The binder covers a mostly helical surface of the bacterial endoribonuclease YoeB. The patch runs from a strand near the N-terminus across the two helices that follow, and mixes nonpolar side chains with several lysines and a pair of aspartates.

Target sequence: MWKIDFSQRVLKDAKKIKSANLDSNLKDLLDILKVNPYQPPYEKLSGNLKKYYSRRINIQHRLVYSIDEENQVIKVVSIWSHINKS

Starting binder, a 94-residue minibinder: NFSSPEQYAIVQIFLFPSKEAGRIFKAAVERSVGKRLELASELASLLKDLVKEGVKDVKLALELVREPAEKYGFESLVKEVEKDVEEYERRAAQ

Predicted complex (target, then binder):
């Protein structure tokens, strides 16, 4: 199984997840990441953010993370990233 | 401020309270030399903010942290959150 590391930004945004009733959505995503961080669906970000992946928590917000394969760690950098228009 | 295991423990107990989250939080408190009260304060602050929106989860988190609170001396923070829960439930019963 993969380990989950949370950035300090995640701590700041944790109560927003609860207030929006997104805690079970977030838990489902984290459970997937623990088993297989490459299990679709996900998006790989581009540009300066090309080392990052994202998964939708709802229509407005994304879980953003990087994958450290050497240590088998998922580094979650944000749980409250806004979905950009395409 | 907090190490990655400490942040993980706070998030697990705050968002996903369960027996496993309780074990993770206890382990984080045990390992956090010099930061135990800071960890407990952060969790207490988050739980106080959640009372109106998720009192059931707050109550479960309080039960899960009672043992380490007694062992490591942050019972007063637990009691502060309990007072907010009691006030909320008293008003909700009216």
């Amino acid at each position: 199984m993969w380990k989950i590391d949370f950035s300090q930004r995640v701590l700041k945004d944790a109560k927003k997840i609860k207030s929006a009733n997104l805690d079970s959505n977030l838990k489902d995503l984290l459970d997937i990441l623990k088993v297989n961080p490459y299990q679709p669906p996900y998006e790989k970000l581009s540009g300066n953010l090309k080392k990052y992946y994202s998964r939708r928590i709802n229509i407005q917000h994304r879980l953003v993370y990087s994958i450290d394969e050497e240590n088998q760690v998922i580094k979650v950098v944000s749980i409250w990233s806004h979905i950009n228009k395409s | 401020n907090f190490s990655s295991p400490e942040q993980y423990a706070i998030v697990q107990i705050f968002l996903f309270p369960s027996k496993e989250a309780g074990r993770i939080f206890k382990a984080a408190v045990e390992r956090s030399v010099g930061k135990r009260l800071e960890l407990a304060s952060e969790l207490a602050s988050l739980l106080k903010d959640l009372v109106k929106e998720g009192v059931k989860d707050v109550k479960l988190a309080l039960e899960l942290v009672r043992e380490p609170a007694e062992k490591y001396g942050f019972e007063s923070l637990v009691k502060e959150v309990e007072k907010d829960v009691e006030e909320y439930e008293r008003r909700a019963a009216q």

All structures and binding outcomes here are computer predictions, not measurements. Each variant is built on and compared with the parent, meaning the best design so far, and every change is to the binder.

## Variant 1: Y8→Q + F16→D

Binder Y8, in helix 1, rests on target I4 and F6, while F16, in the following loop, lies against target D23, L26, K27 and L30. One would expect this variant to bind far more weakly than the parent. It has no reliable bound pose. Trading two aromatic rings for polar groups probably costs nonpolar packing, though their separate effects cannot be read here.

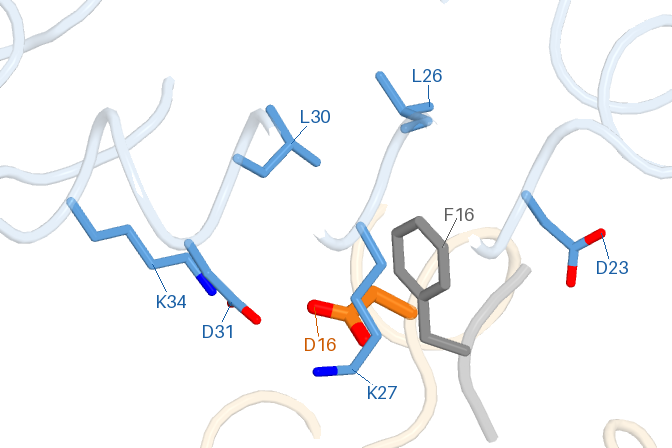
F16→D beside target D23, L26, K27 and L30, with the old side chain gray, the new one orange and target residues blue. Only one of the repeated predictions is pictured each time, with dashes for its possible hydrogen bonds; the text counts only contacts that most of the models share.

## Variant 2: L15→W

L15, at the end of binder helix 1, touches target A14, I17 and K18, and its backbone hydrogen-bonds to that lysine. Introducing tryptophan sharply lowers predicted affinity. The binder can no longer be placed with confidence, perhaps because the double ring is too large for the space leucine fills.

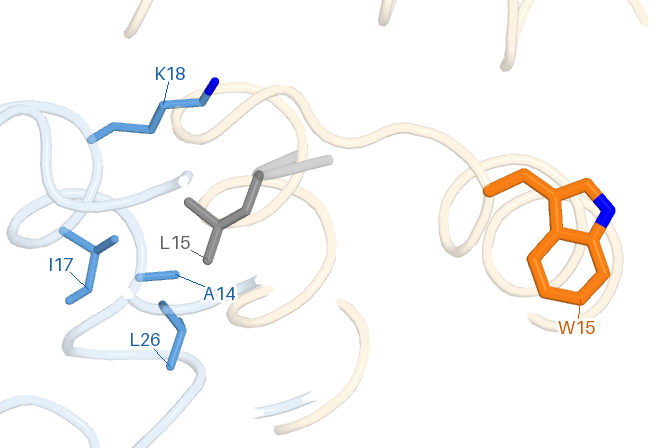
L15→W, overlaid on the parent's pose, with target A14, I17, K18 and L26.

## Variant 3: Y8→V

This change shrinks the binder side chain covering target I4 and F6. The takeaway is that predicted binding holds steady, and the parent stays. Valine still reaches target F6 and touches D5 in place of I4, which suggests that neither the tyrosine ring nor its hydroxyl is essential.

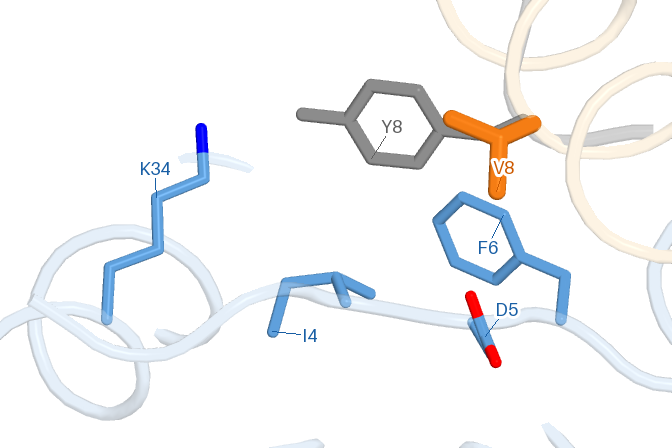
Y8→V with target I4, D5, F6 and K34.

## Variant 4: F16→D

Aspartate replaces the binder ring lying on target D23, L26, K27 and L30, this time alone. Much weaker binding than the parent's is expected, and no convincing complex emerges. A carboxylate is probably costly to bury against leucines and near target D23. This change would be enough to account for the loss in variant 1.

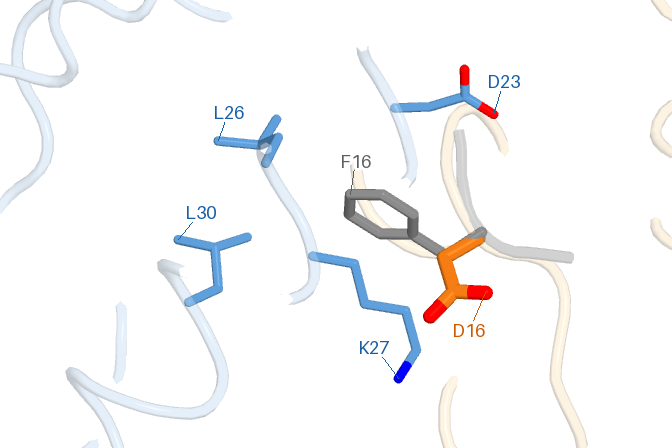
F16→D with target D23, L26, K27 and L30.

## Variant 5: F16→I

Isoleucine offers a branched, nonpolar substitute for the same ring against target L26, L30 and their neighbours. Introducing it greatly reduces modelled affinity. Again there is no dependable pose. Hydrophobicity alone seems insufficient, and the site may need the reach and flat face of an aromatic ring.

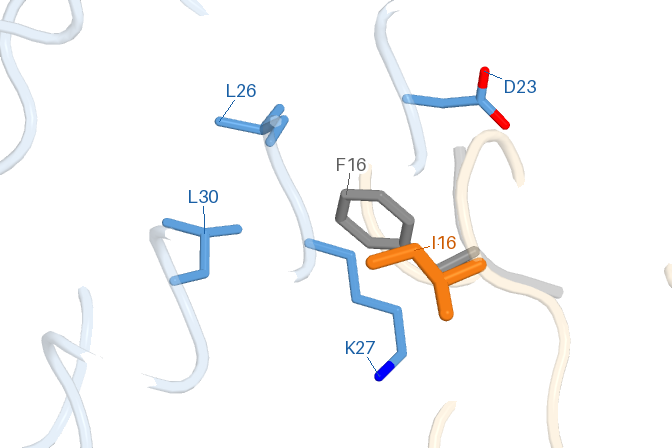
F16→I with target D23, L26, K27 and L30.

## Variant 6: F16→W

A larger aromatic takes over from the phenylalanine that meets target D23, L26, K27 and L30. Here predicted binding improves, and the variant becomes the parent. Tryptophan retains those contacts and adds a hydrogen bond to the backbone of target D23. Its broader ring and NH donor plausibly explain the gain. Elsewhere, binder F14 loses touch with target K18, and binder D57 is no longer close to the like-charged target D23 in this model.

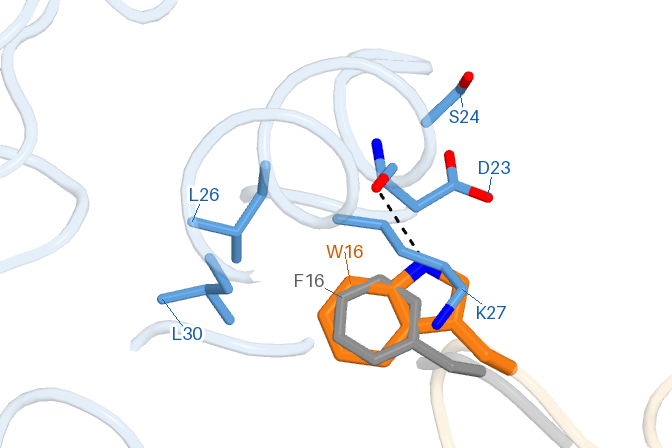
F16→W with target D23, S24, L26, K27 and L30.

## Variant 7: Q7→R

Q7, in binder helix 1, lies against target F6 and Q8 and hydrogen-bonds to the latter's backbone. One would expect the arginine variant to bind far more tightly than the parent, so it is carried forward with F16→W. Arginine forms a salt bridge with target D5 and both touches target F6 and hydrogen-bonds to its backbone. Its length and positive charge likely suit this acidic spot on the strand. Other contacts shift too: target K18 gains a backbone hydrogen bond from binder L15 and packing from D57, while binder N1, S4 and L46 lose packing against target Q8, D5 and K15, respectively.

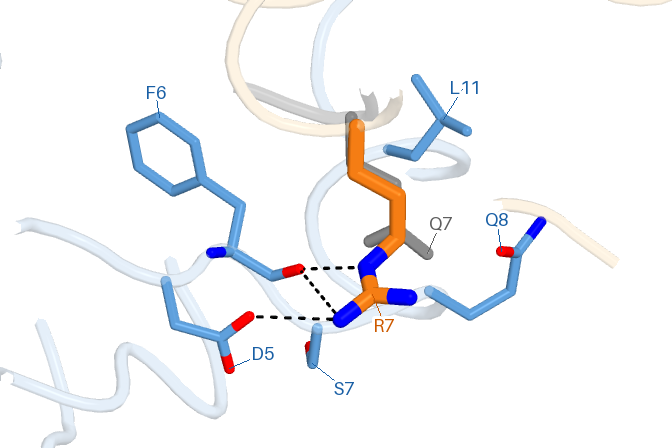
Q7→R with target D5, F6, S7, Q8 and L11.

## Variant 8: E53→D

E53, in binder helix 3, touches and hydrogen-bonds to target S19. Introducing the shorter aspartate leaves predicted affinity about the same, and the parent is kept. The new side chain only grazes the serine, so the hydrogen bond appears to contribute little.

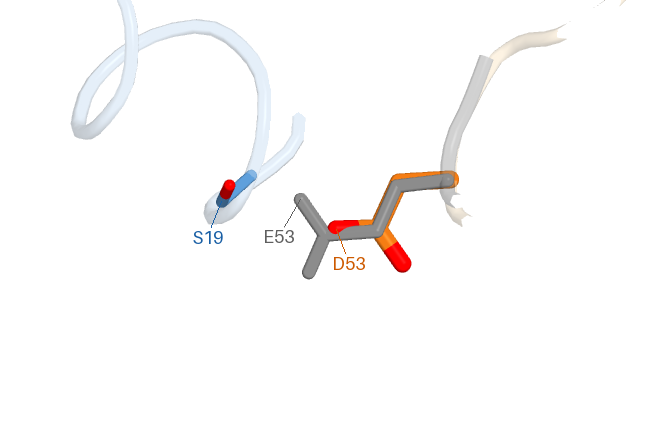
E53→D with target S19.

## Variant 9: D49→E + E53→S

Both positions lie in binder helix 3, where D49 touches target K15 and E53 hydrogen-bonds to target S19. The upshot is essentially unchanged computed binding, and neither change is kept. Binder E49 forms a salt bridge with target K15, while S53 makes no lasting contact. Either both interactions matter little or their effects cancel.

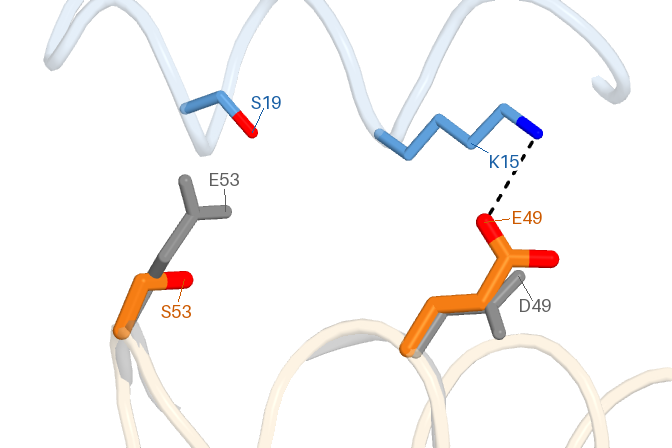
D49→E + E53→S with target K15 and S19.

## Variant 10: D49→E

The binder acid beside target K15 is now lengthened on its own. This variant should bind about as tightly as the parent, according to the prediction, and is not adopted. Glutamate touches the lysine, here without a salt bridge. Since it brings no gain alone, the serine in variant 9 probably costs little.

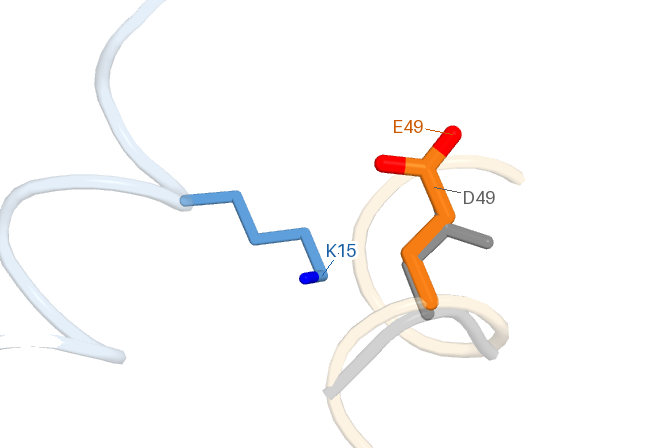
D49→E with target K15.

## Variant 11: S4→E + D57→L

Binder S4, in helix 1, hydrogen-bonds to target D5. Binder D57, in helix 4, forms a salt bridge with target K18 but, in this parent, also sits near the like-charged target D23. Introducing both changes lowers predicted affinity steeply, leaving no trustworthy pose. Repulsion between the new glutamate and target D5, loss of the salt bridge, or both could be responsible.

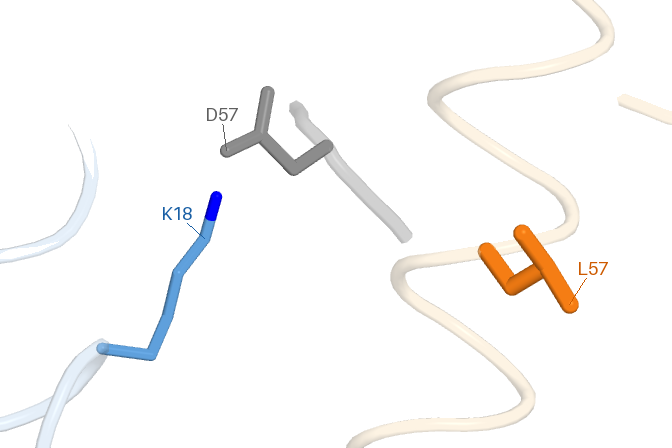
D57→L, overlaid on the parent's pose, with target K18.

## Variant 12: F14→D

F14, in binder helix 1, covers target A14 and K15. In this case modelled binding deteriorates badly, and the binder finds no well-defined placement. Despite the nearby lysines, an acid seems unsuitable, probably because this position faces an alanine methyl and the hydrocarbon part of a lysine.

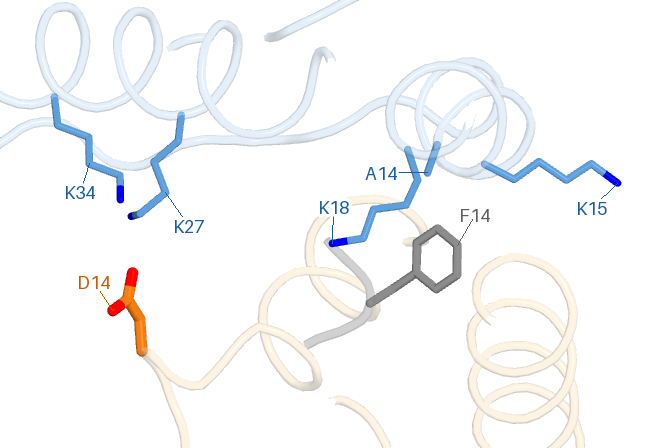
F14→D, overlaid on the parent's pose, with target A14, K15 and K18.

## Variant 13: E53→Q

This change removes the charge from the binder side chain bonded to target S19. One would expect binding about as tight as that of the parent, which stays. Glutamine preserves the hydrogen bond. Together with the aspartate and serine variants, this suggests that neither charge nor length matters much here.

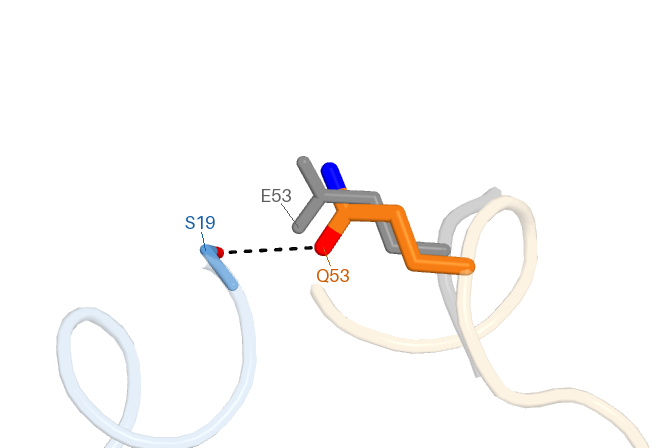
E53→Q with target S19.

## Variant 14: V11→W

V11, midway along binder helix 1, sits against target F6 and L11. Introducing tryptophan causes a large drop in computed affinity. No credible bound arrangement results. The likeliest reading is that valine fits a tight space, where a bulky ring holds the helix away from the target.

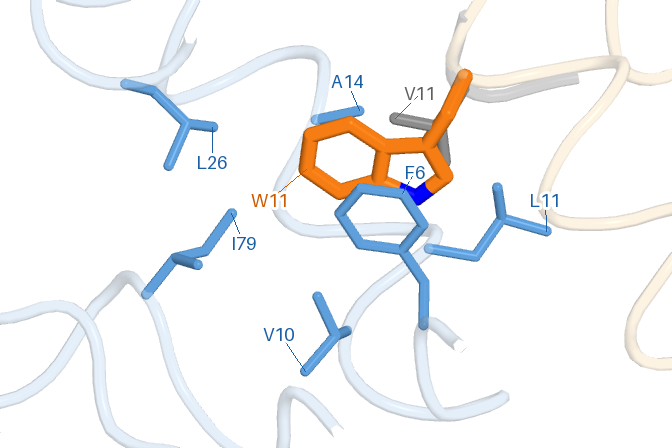
V11→W with target F6, V10, L11, A14, L26 and I79.

## Variant 15: Y8→M

Methionine replaces the binder tyrosine resting on target I4 and F6. The takeaway is that predicted binding deteriorates. Methionine touches the same residues, so the contacts do not explain the loss. Since the smaller valine is tolerated, the cost of ordering a flexible side chain is one possibility.

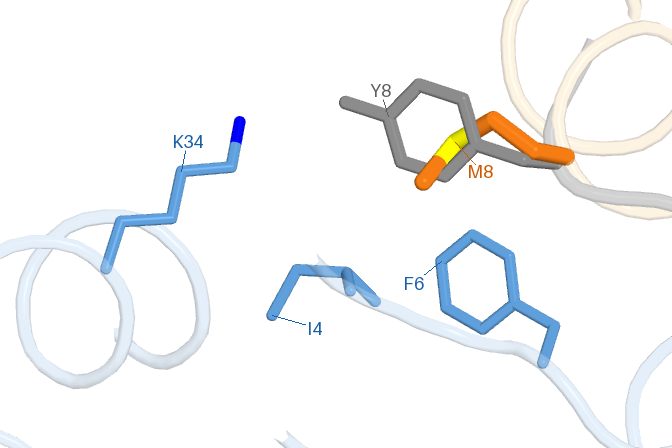
Y8→M with target I4, F6 and K34.

## Variant 16: S4→L

Binder S4 offers its hydroxyl to target D5. The leucine variant is expected to bind far more weakly than the parent. Leucine presses against the aspartate without a hydrogen bond, probably shielding its charge from water while offering no polar partner. A new salt bridge between binder E53 and target K15 does not make up the difference.

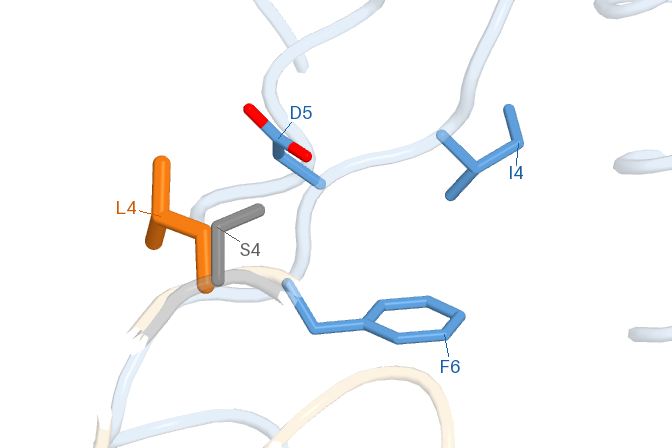
S4→L with target I4, D5 and F6.

## Variant 17: L15→A

This change trims the binder leucine that touches target A14, I17 and K18. Introducing alanine greatly lowers predicted affinity. The backbone hydrogen bond to target K18 survives, but the side-chain packing disappears, and binder F14 replaces D57 in packing against that lysine. With tryptophan also disfavoured, the site appears to need a nonpolar group of about leucine's size.

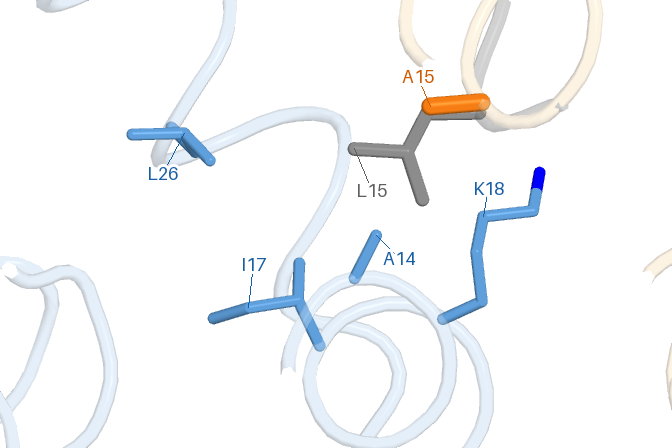
L15→A with target A14, I17, K18 and L26.

## Variant 18: F14→V + D49→F

Binder F14 covers target A14 and K15 from helix 1, and D49 meets the same lysine from helix 3. For this pair, predicted binding improves, and both changes are kept. Valine stays on target A14, while binder F49, now joined by L46 and L50, lies against target K15. Binder R7 also gains contact with target L11, whereas E53 loses its hydrogen bond to target S19 and D57 its packing against target K18. The smaller valine may let helix 3 enclose the lysine's hydrocarbon stem, but neither change is tested alone, so neither can take the credit.

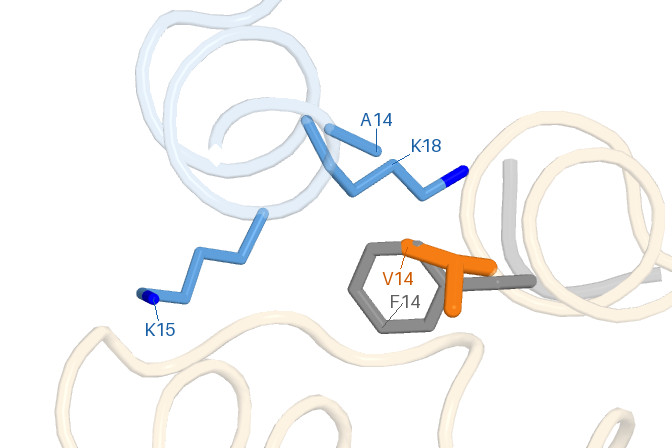
F14→V with target A14, K15 and K18.

## The best design and what the target favours

Variant 18 is the best overall. It carries Q7→R + F14→V + F16→W + D49→F, has a confidently modelled interface, and is predicted to bind far better than the start.

Final sequence: NFSSPERYAIVQIVLWPSKEAGRIFKAAVERSVGKRLELASELASLLKFLVKEGVKDVKLALELVREPAEKYGFESLVKEVEKDVEEYERRAAQ

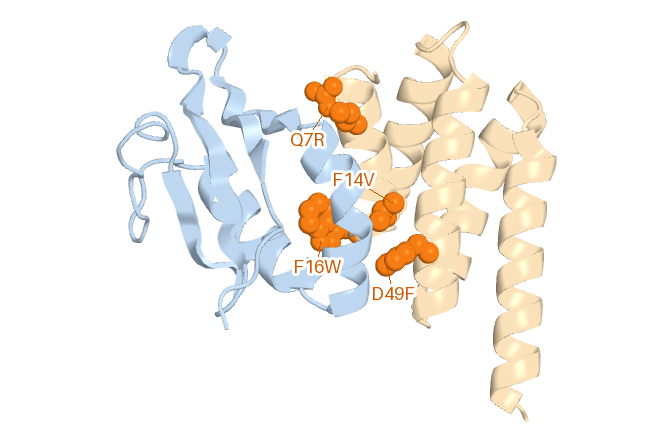
The whole final complex, with the target pale blue, the binder pale orange and side chains that differ from the start as orange spheres.

The predictions favour an interface carried by binder helix 1 and the loop after it. At one end, target D5 is best served by polar partners: arginine at binder position 7 for a salt bridge, and serine rather than leucine at 4. At the other, the patch around target L26 and L30 favours a large aromatic at binder position 16, preferably tryptophan, which also bonds to the target backbone. Aspartate and isoleucine both fare poorly there.

Between these ends, the models favour nonpolar side chains of matched size: valine rather than tryptophan at binder position 11, and leucine rather than alanine or tryptophan at 15. Position 8 accepts tyrosine or valine more readily than methionine. Around target A14 and K15, valine at binder position 14 together with phenylalanine at 49 is preferred, while position 53 tolerates every polar residue tried.

The predictions argue against acids at binder positions 14 and 16, however close the target's lysines are. Binder D57 is worth retaining for its modelled salt bridge to target K18, although no variant isolates its contribution.